# Recognition of a helix-turn-helix protein by a nanobody

The target was an HTH cro/C1-type domain-containing protein from Alphaproteobacteria.

Target sequence: MVAANPDPIDVHVGSRVRLRRTLLGMSQEKLGDALGLTFQQIQKYERGANRIGSSRLFKLSQILDVPVSFFFDDMPESVEFANRGMSDSPAEPFEADQLSKRETLELVRAYYRIEQPKVRKRMFELVKSIAQNED

Starting nanobody: QVQLQESGGGLVQAGGSLRLSCVASGRTEDLPARVWFRQAPGKERKFVAAIDGVSKLYAESVKGRFTISRDNAKNTVHLQMNSLKPEDTAVYYCHSMPDYSTHKYWGKGTQVTVSS

In silico complex, binder last:
């Protein structure tokens, strides 16, 4: 069991879970009970030592009464930039400028790391909604 | 055993600033988050701001005007309140809860009064 170098994104998500749980007056044990997990497992999530899977993140959003996006809100740009800037870039055979951008590839890759199709659809709808508001 | 003590309240004119402090004493490693609430006369207690590590959360009504911060060396959390409005008049309470229990720690509160 090693927690020496948690992913900064997992640390941020975990801190958001902890903040919301605390605001609701809920102990780690009570949150664990709702998820069928021990309080030690919740503790590891909140510290970023264990990655929270998409299905569990969705259940957390329901139990904590927040949208899934809450867990990613206010993430420091340094955390976002550091994680995006570490990829190897293959040659770009794409014809469209937007489809050949590194950002597009990383966006698609992150999107499909969300295991639950319902969660992916909600994230897709969120992006569309934000883009429409800019129009 | 934990005690929370607020300070820095007072009377200030609208548009002014105050800086509240919440000092924790006792076994403070059991206090992962610190939360500010406020209660106006005849009103229910309302969330203001919270801090946990570097993560921060603000009520919409204070976003952009209030800043929460932590001084680890003094085990103190601060609430910098700028552009104060009469609607900010309330008793401000520092709150925390250990991760492993539902036991809640509250300070005695500090009065903030904003005159027009």
């Amino acid at each position: 069991m090693v927690a020496a170098n948690p992913d900064p994104i997992d640390v941020h998500v975990g801190s958001r879970v902890r903040l919301r749980r605390t605001l609701l007056g809920m102990s780690q044990e009570k949150l664990g009970d709702a998820l069928g997990l021990t309080f030690q497992q919740i503790q590891k999530y909140e510290r970023g030592a264990n990655r929270i899977g998409s299905s569990r993140l969705f259940k957390l959003s329901q139990i904590l009464d927040v949208p899934v996006s809450f867990f990613f809100d206010d993430m420091p740009e340094s955390v976002e930039f550091a994680n995006r800037g570490m990829s190897d870039s293959p040659a770009e055979p794409f014809e469209a400028d937007q489809l050949s951008k590194r950002e597009t590839l990383e966006l698609v890759r992150a999107y499909y790391r969300i295991e639950q199709p319902k969660v992916r659809k909600r994230m897709f709808e969120l992006v569309k909604s934000i883009a429409q508001n800019e129009d | 055993q934990v005690q929370l003590q607020e300070s820095g309240g007072g009377l200030v004119q609208a548009g002014g600033s105050l800086r509240l402090s919440c000092v924790a004493s006792g076994r403070t490693e059991d206090l992962p988050a610190r939360v500010w609430f406020r209660q106006a006369p005849g009103k229910e207690r309302k969330f203001v701001a919270a801090i946990d590590g570097v993560s921060k959360l603000y009520a919409e009504s204070v976003k952009g005007r209030f800043t929460i911060s932590r001084d680890n060396a003094k085990n103190t959390v601060h609430l910098q309140m700028n552009s104060l409005k009469p609607e900010d008049t309330a008793v401000y309470y520092c709150h925390s809860m250990p991760d492993y229990s539902t036991h809640k720690y509250w300070g005695k509160g500090t009065q903030v009064t904003v005159s027009s």

The target's site was mostly helical, mixing charged residues (Arg16, Arg18, Arg21, Glu29), polar ones (Ser15, Thr22, Gln28) and hydrophobic ones (Leu19, Leu23, Phe39, Phe70), with loop residues such as Gly25 and Met26 alongside. All structures and outcomes here were predicted by computer, not measured.

A script chose the edits, and each variant was built on and compared with the baseline, the best design so far. Edited positions belong to the nanobody, whose binding loops are CDR1, CDR2 and CDR3, and numbering is sequential along each chain.

## 1. Positions 99, 101 and 104

Changing aspartate 99 to glutamine, serine 101 to tyrosine and lysine 104 to glutamine was expected to hurt. CDR3 lost two opposite charges and gained an aromatic ring. Neither this variant nor the starting design could be placed reliably on the target, so contacts offered no explanation.

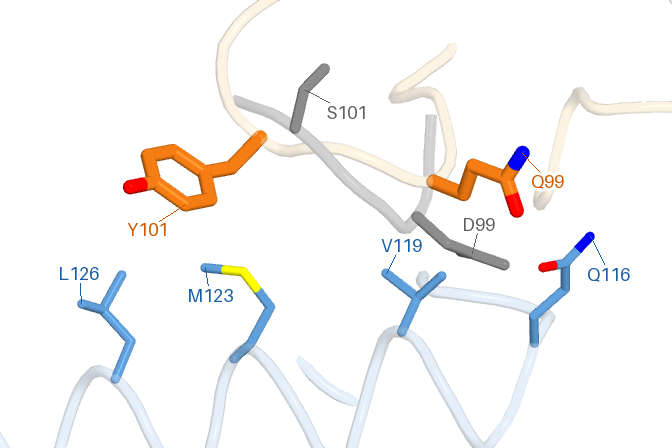
Aspartate 99 to glutamine and serine 101 to tyrosine, with the old binder overlaid on the new pose, old side chains gray, new ones orange, and target Gln116, Val119, Met123 and Leu126 blue. These views use one predicted model apiece and draw its polar contacts as dashes; the text goes by what most predictions agree on, which may be fewer bonds.

## 2. Positions 52 and 99

Aspartate 52 to tryptophan in CDR2, with aspartate 99 to glutamine in CDR3, was expected to hurt. Both edits removed a negative charge, and the first added considerable bulk. The binding geometry remained uncertain.

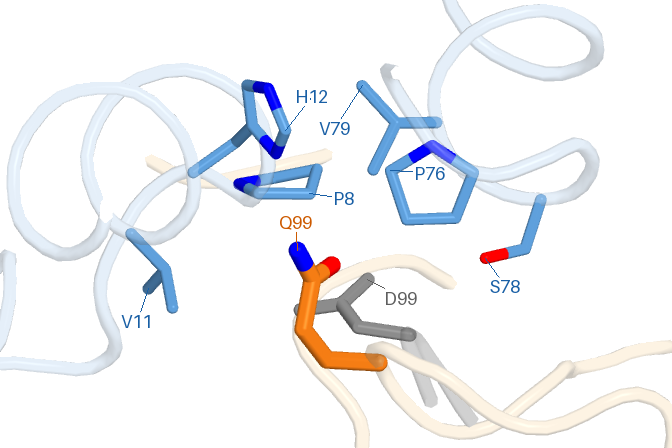
Aspartate 99 to glutamine, with the old binder overlaid on the new pose and target Val11, His12 and Pro76.

## 3. Positions 51 and 101

The edits isoleucine 51 to leucine and serine 101 to tyrosine were predicted to hurt. The first merely moved a branch in a hydrophobic CDR2 side chain, while the second greatly enlarged a CDR3 residue. Their effects could not be separated.

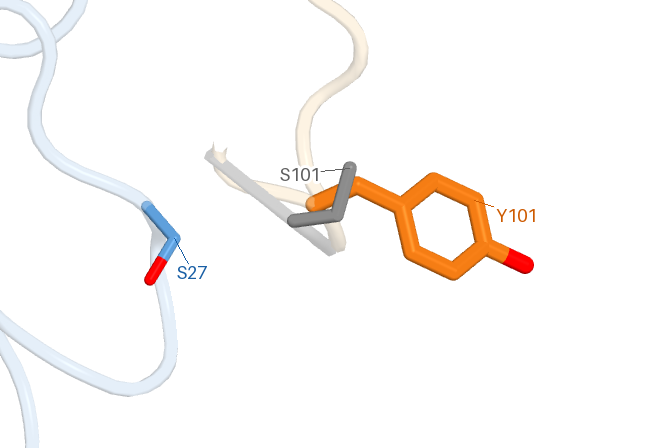
Serine 101 to tyrosine, with target Ser27.

## 4. Positions 97 and 102

Within CDR3, methionine 97 to glutamine and threonine 102 to tyrosine were together expected to hurt. Glutamine kept roughly the reach of methionine with a polar tip, and tyrosine demanded more room than threonine. No dependable complex showed which mattered.

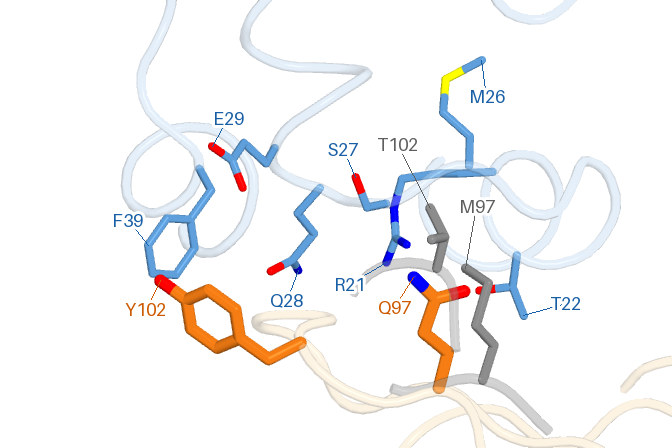
Methionine 97 to glutamine and threonine 102 to tyrosine, with target Thr22, Met26, Ser27 and Glu29.

## 5. Positions 101 and 102

Pairing serine 101 to threonine with threonine 102 to tyrosine was expected to hurt. These CDR3 neighbours both kept a hydroxyl and grew larger. Crowding was one possible cause, though the modelled arrangement was too doubtful to confirm it.

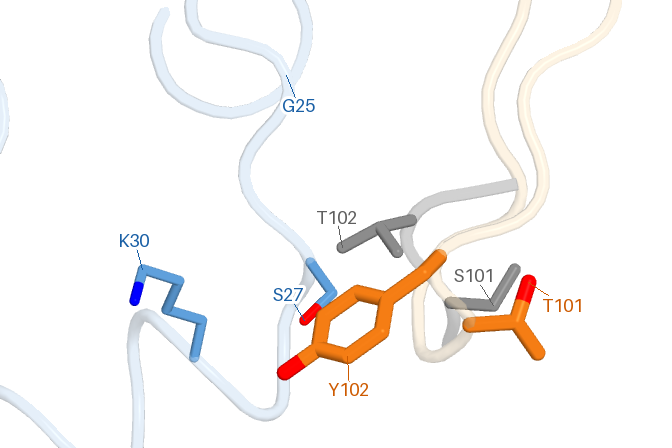
Serine 101 to threonine and threonine 102 to tyrosine, with target Gly25, Ser27 and Lys30.

## 6. Positions 52 and 101

Aspartate 52 to arginine, combined with serine 101 to threonine, was predicted to hurt. A short acid in CDR2 became a long base, while CDR3 gained only a methyl group. The charge reversal was chemically the larger change, but it was not tested alone.

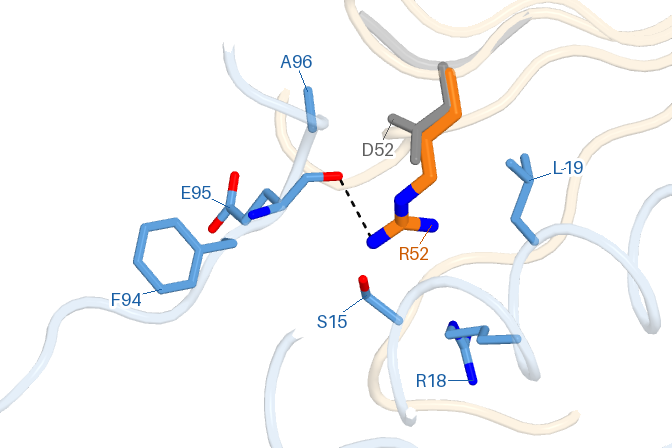
Aspartate 52 to arginine, with the old binder overlaid on the new pose and target Ser15, Arg18 and Leu19.

## 7. Positions 97 and 101

Changing methionine 97 to leucine and serine 101 to arginine was expected to hurt. Position 97 stayed hydrophobic but became branched, and CDR3 acquired a positive charge. The nanobody still lacked a settled position from which to read contacts.

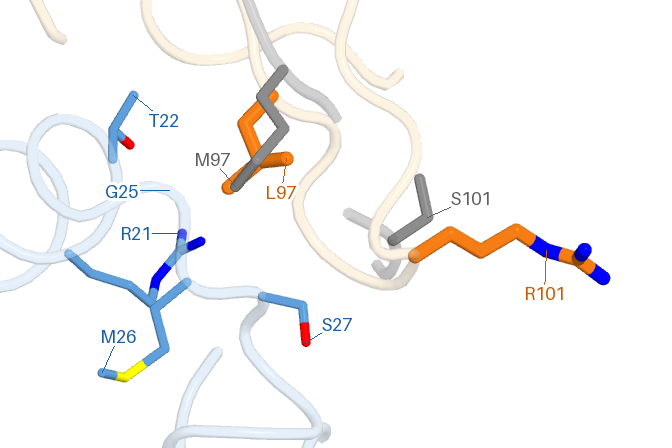
Methionine 97 to leucine and serine 101 to arginine, with target Arg21, Thr22, Gly25 and Met26.

## 8. Positions 52 and 57

In CDR2, aspartate 52 to asparagine and leucine 57 to phenylalanine were jointly expected to hurt. Asparagine preserved the shape of aspartate without its charge, and phenylalanine replaced an aliphatic group with a flat ring. Neither could be tied to a trustworthy contact.

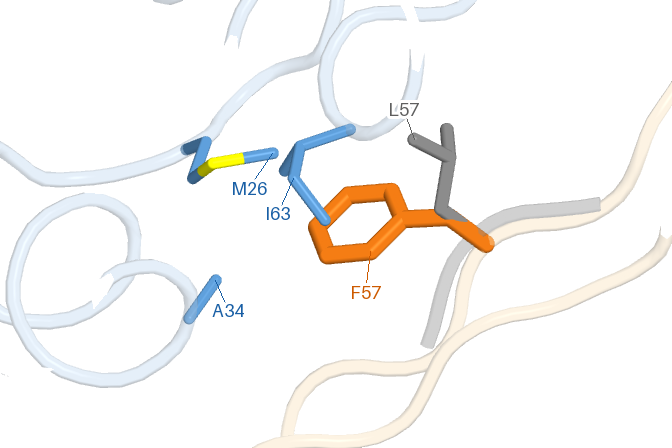
Leucine 57 to phenylalanine, with the old binder overlaid on the new pose and target Met26, Ala34 and Ile63.

## 9. Positions 32, 99 and 102

Proline 32 to glutamine, aspartate 99 to glutamate and threonine 102 to tyrosine were predicted to hurt as a set. They loosened the CDR1 backbone and enlarged two CDR3 side chains. Tyr102 had now appeared in three unfavorable variants, which suggested a poor fit, although no reliable structure supported that inference.

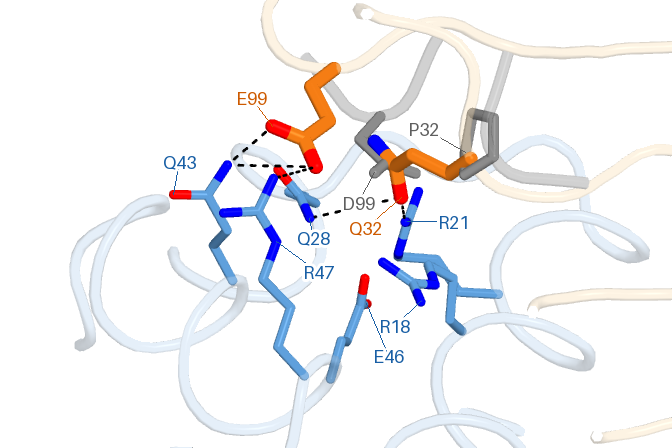
Aspartate 99 to glutamate and proline 32 to glutamine, with target Arg18, Arg21, Gln28 and Glu46.

## 10. Positions 56 and 100

Lysine 56 to leucine with tyrosine 100 to histidine was expected to make little difference. CDR2 lost a positive charge, and CDR3 received a smaller ring. With the complex still undefined, this said little about either position, and the edits were not kept.

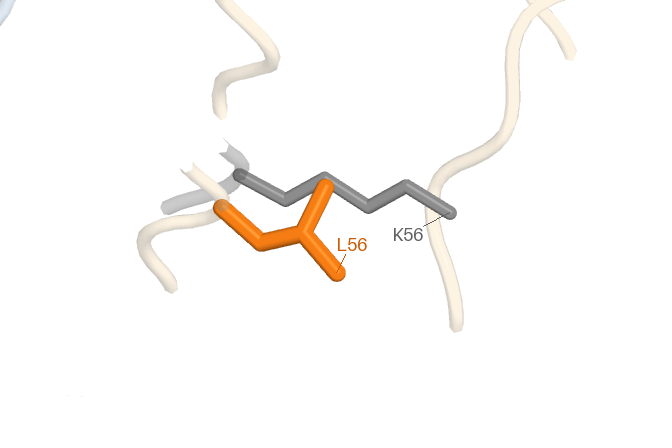
Lysine 56 to leucine, with no target residue near enough to draw.

## 11. Positions 52, 55 and 101

The combination of aspartate 52 to asparagine, serine 55 to alanine and serine 101 to isoleucine was expected to hurt. It stripped a charge and a hydroxyl from CDR2 and another hydroxyl from CDR3. Whether those groups had met the target could not be established.

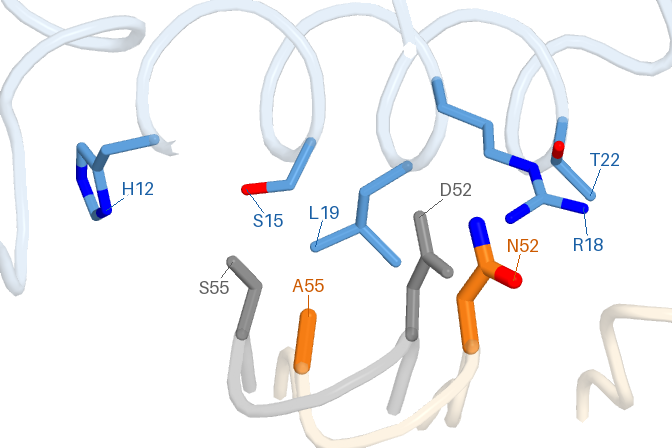
Aspartate 52 to asparagine and serine 55 to alanine, with target Ser15, Arg18 and Leu19.

## 12. Positions 55, 57 and 101

Converting serine 55, leucine 57 and serine 101 each to asparagine was expected to hurt. Amides can donate and accept hydrogen bonds, but are costly to bury without well-placed partners. The uncertain pose left open whether that applied here.

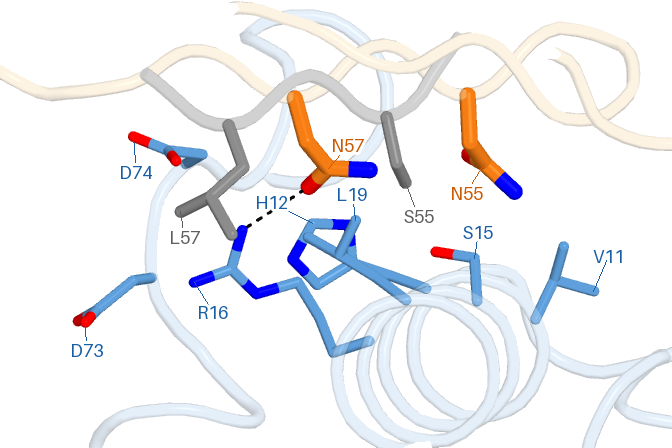
Serine 55 and leucine 57 each to asparagine, with target Ser15, Arg16, Leu19 and Asp74.

## 13. Positions 32 and 97

Proline 32 to tryptophan and methionine 97 to threonine were predicted to hurt. CDR1 gained a large ring system, and a flexible CDR3 side chain became short and branched. Contacts again gave no explanation, and the starting design remained the baseline.

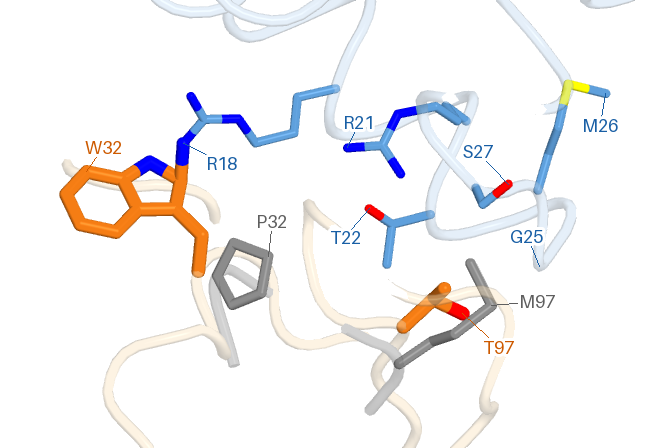
Methionine 97 to threonine and proline 32 to tryptophan, with target Arg18, Arg21, Thr22 and Gly25.

## 14. Positions 33 and 102

Alanine 33 to valine, together with threonine 102 to glycine, was expected to help greatly. Where the baseline had no dependable placement, this variant adopted a defined one. Val33 in CDR1 rested against target Arg18, Leu19 and Thr22, which lie on one face of a helix. Gly102 in CDR3 only grazed target Ser27.

Valine's extra methyl groups plausibly filled space against the leucine and the nonpolar parts of the arginine and threonine. Glycine may have removed an obstruction or let CDR3 bend, a reading consistent with the poor showing of the tyrosine variants at that position. Neither edit was isolated, so neither could take the credit alone. Both entered the new baseline.

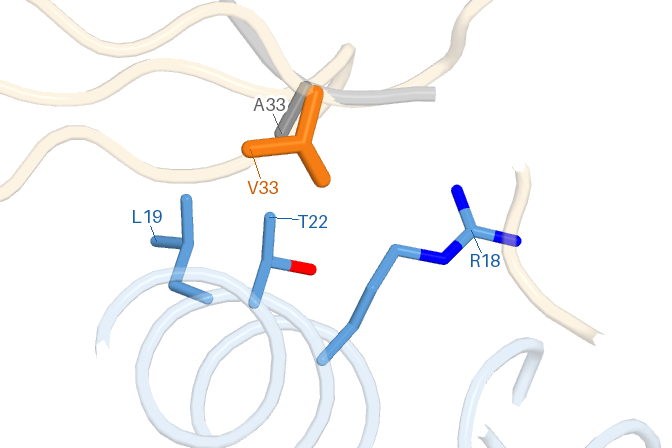
Alanine 33 to valine, with target Arg18, Leu19 and Thr22.

## 15. Positions 32, 56 and 97

Changing proline 32 to asparagine, lysine 56 to arginine and methionine 97 to glutamine was expected to help. Asn32 in CDR1 lay against target Arg18, as proline had. Arg56 in CDR2 retained a backbone hydrogen bond to target Arg16, an interaction that needs no particular side chain. In CDR3, Met97 had leaned on target Thr22, Gly25 and Met26; Gln97 stayed against Thr22 and Gly25 and formed a hydrogen bond with the Met26 backbone.

Unedited residues also responded. Binder Asp52 gained a salt bridge with target Arg18 and contact with Ser15, and binder Lys104 gained a hydrogen bond to the target's Gly25 backbone. Binder Val54 lost touch with target Val11 and Ser15.

The added polar pairing probably accounted for the gain, since an amide suits exposed loop backbone. Yet Gln97 had also been part of an unfavorable pair in variant 4, so any benefit seemed to depend on context. All three edits were carried forward.

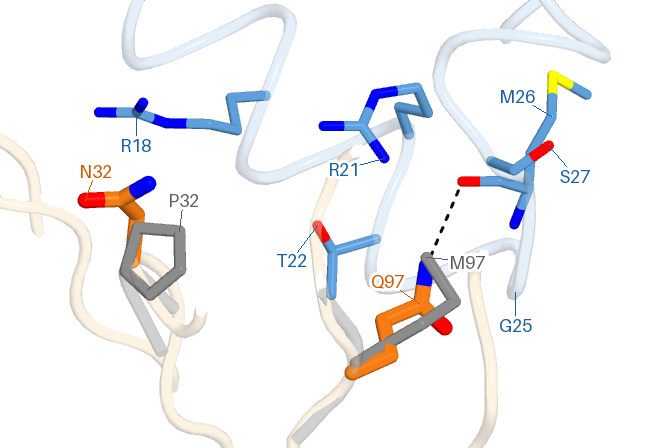
Methionine 97 to glutamine and proline 32 to asparagine, with target Arg18, Thr22, Gly25 and Met26.

## 16. Positions 52, 55 and 97

Aspartate 52 to glutamate, serine 55 to tryptophan and glutamine 97 to phenylalanine were expected to hurt severely. In the baseline, Asp52 had touched target Ser15 and Leu19 and paired with Arg18, Ser55 had hydrogen-bonded to target Ser15, and Gln97 had engaged target Thr22, Gly25 and the Met26 backbone. The variant could no longer be placed with confidence.

Glutamate kept the charge but extended its reach, tryptophan replaced a small hydroxyl with a bulky ring, and phenylalanine could not reproduce the amide's hydrogen bond. Disruption of closely fitted polar contacts was a likely cause, though the blame could not be divided. The baseline was retained.

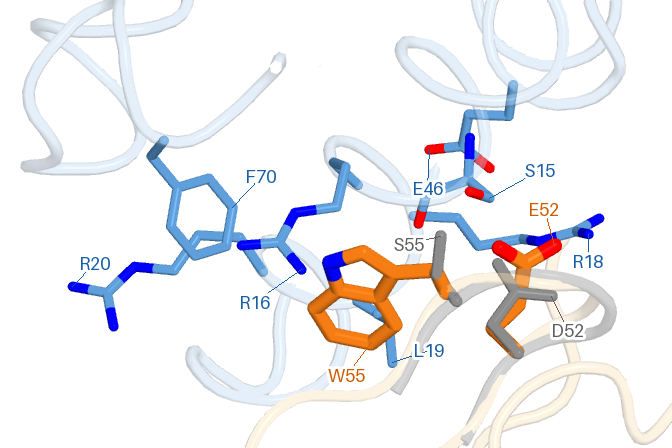
Serine 55 to tryptophan and aspartate 52 to glutamate, with the variant overlaid on the earlier pose and target Ser15, Arg16, Arg18 and Leu19.

## 17. Positions 98 and 100

The CDR3 edits proline 98 to aspartate and tyrosine 100 to lysine were expected to help. Position 98 made no persistent target contact before or after. Lys100 lay against target Glu29 and Phe39, as tyrosine had, and added main-chain hydrogen bonding with the backbone of Gln28 and Glu29. Between the edits, binder Asp99 lost a salt bridge with target Arg18 but also escaped the nearby negative charge of target Glu46.

Removing proline may have let the loop align its backbone with the target's. Lysine's charge might also suit the neighbourhood of target Glu29, although no salt bridge appeared there. The two edits were tested only together, and both were kept.

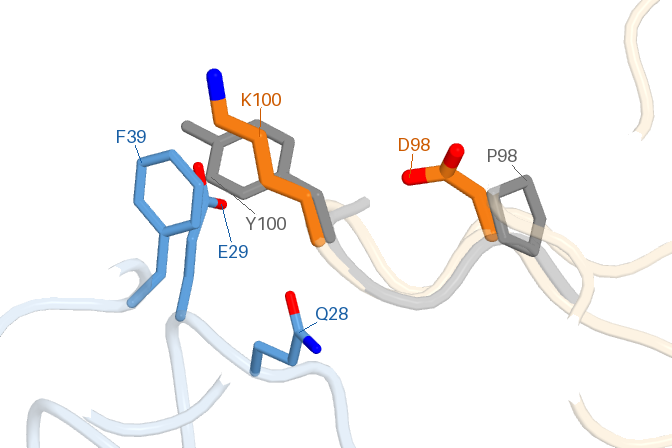
Tyrosine 100 to lysine and proline 98 to aspartate, with target Gln28, Glu29 and Phe39.

## What the target asked of a binder

Variant 17 was the best design overall, with a confidently modelled interface and a far better predicted outcome than the start. It carried Asn32, Val33, Arg56, Gln97, Asp98, Lys100 and Gly102.

Final nanobody: QVQLQESGGGLVQAGGSLRLSCVASGRTEDLNVRVWFRQAPGKERKFVAAIDGVSRLYAESVKGRFTISRDNAKNTVHLQMNSLKPEDTAVYYCHSQDDKSGHKYWGKGTQVTVSS

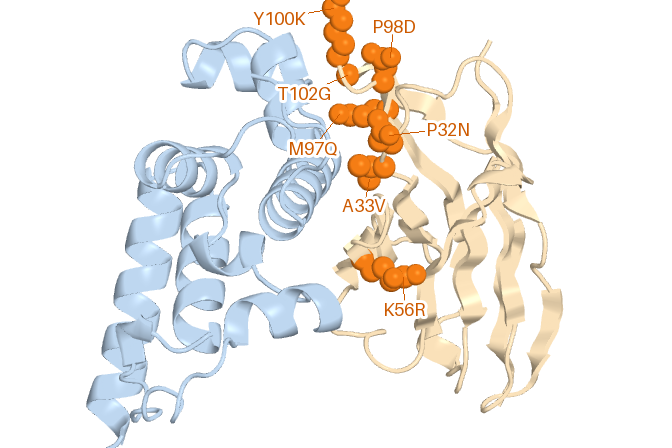
The final complex, with the target pale blue, the binder pale orange, and side chains that differ from the start as orange spheres.

The predictions favored a hydrophobic centre against the target helix: binder Val33 and Ala50 on target Leu19, binder Val35 and framework Phe47 on target Leu23, and binder Leu57 on nearby target Phe70. Beside this centre they favored short polar side chains, with binder Asp52 paired to target Arg18 and binder Ser55 to target Ser15.

In CDR3, the preferred arrangement recognized the target's backbone. The amide of binder Gln97 reached target Met26, binder Lys104 reached target Gly25, and the main chain of binder Asp99 and Lys100 met the target's Gln28 and Glu29 segment. Asp99 also supplied an acid for target Arg21, while position 102 fared best as glycine.

The predictions disfavored variants that replaced Asp52, Ser55, Leu57, Asp99 or Ser101, or put aromatic bulk at binder positions 55, 97 or 102. Because edits always came in groups, these are tendencies of combinations. Overall, the predictions favored compact hydrophobic packing on the helix, acids facing its arginines, and a CDR3 able to hydrogen-bond along the adjoining backbone.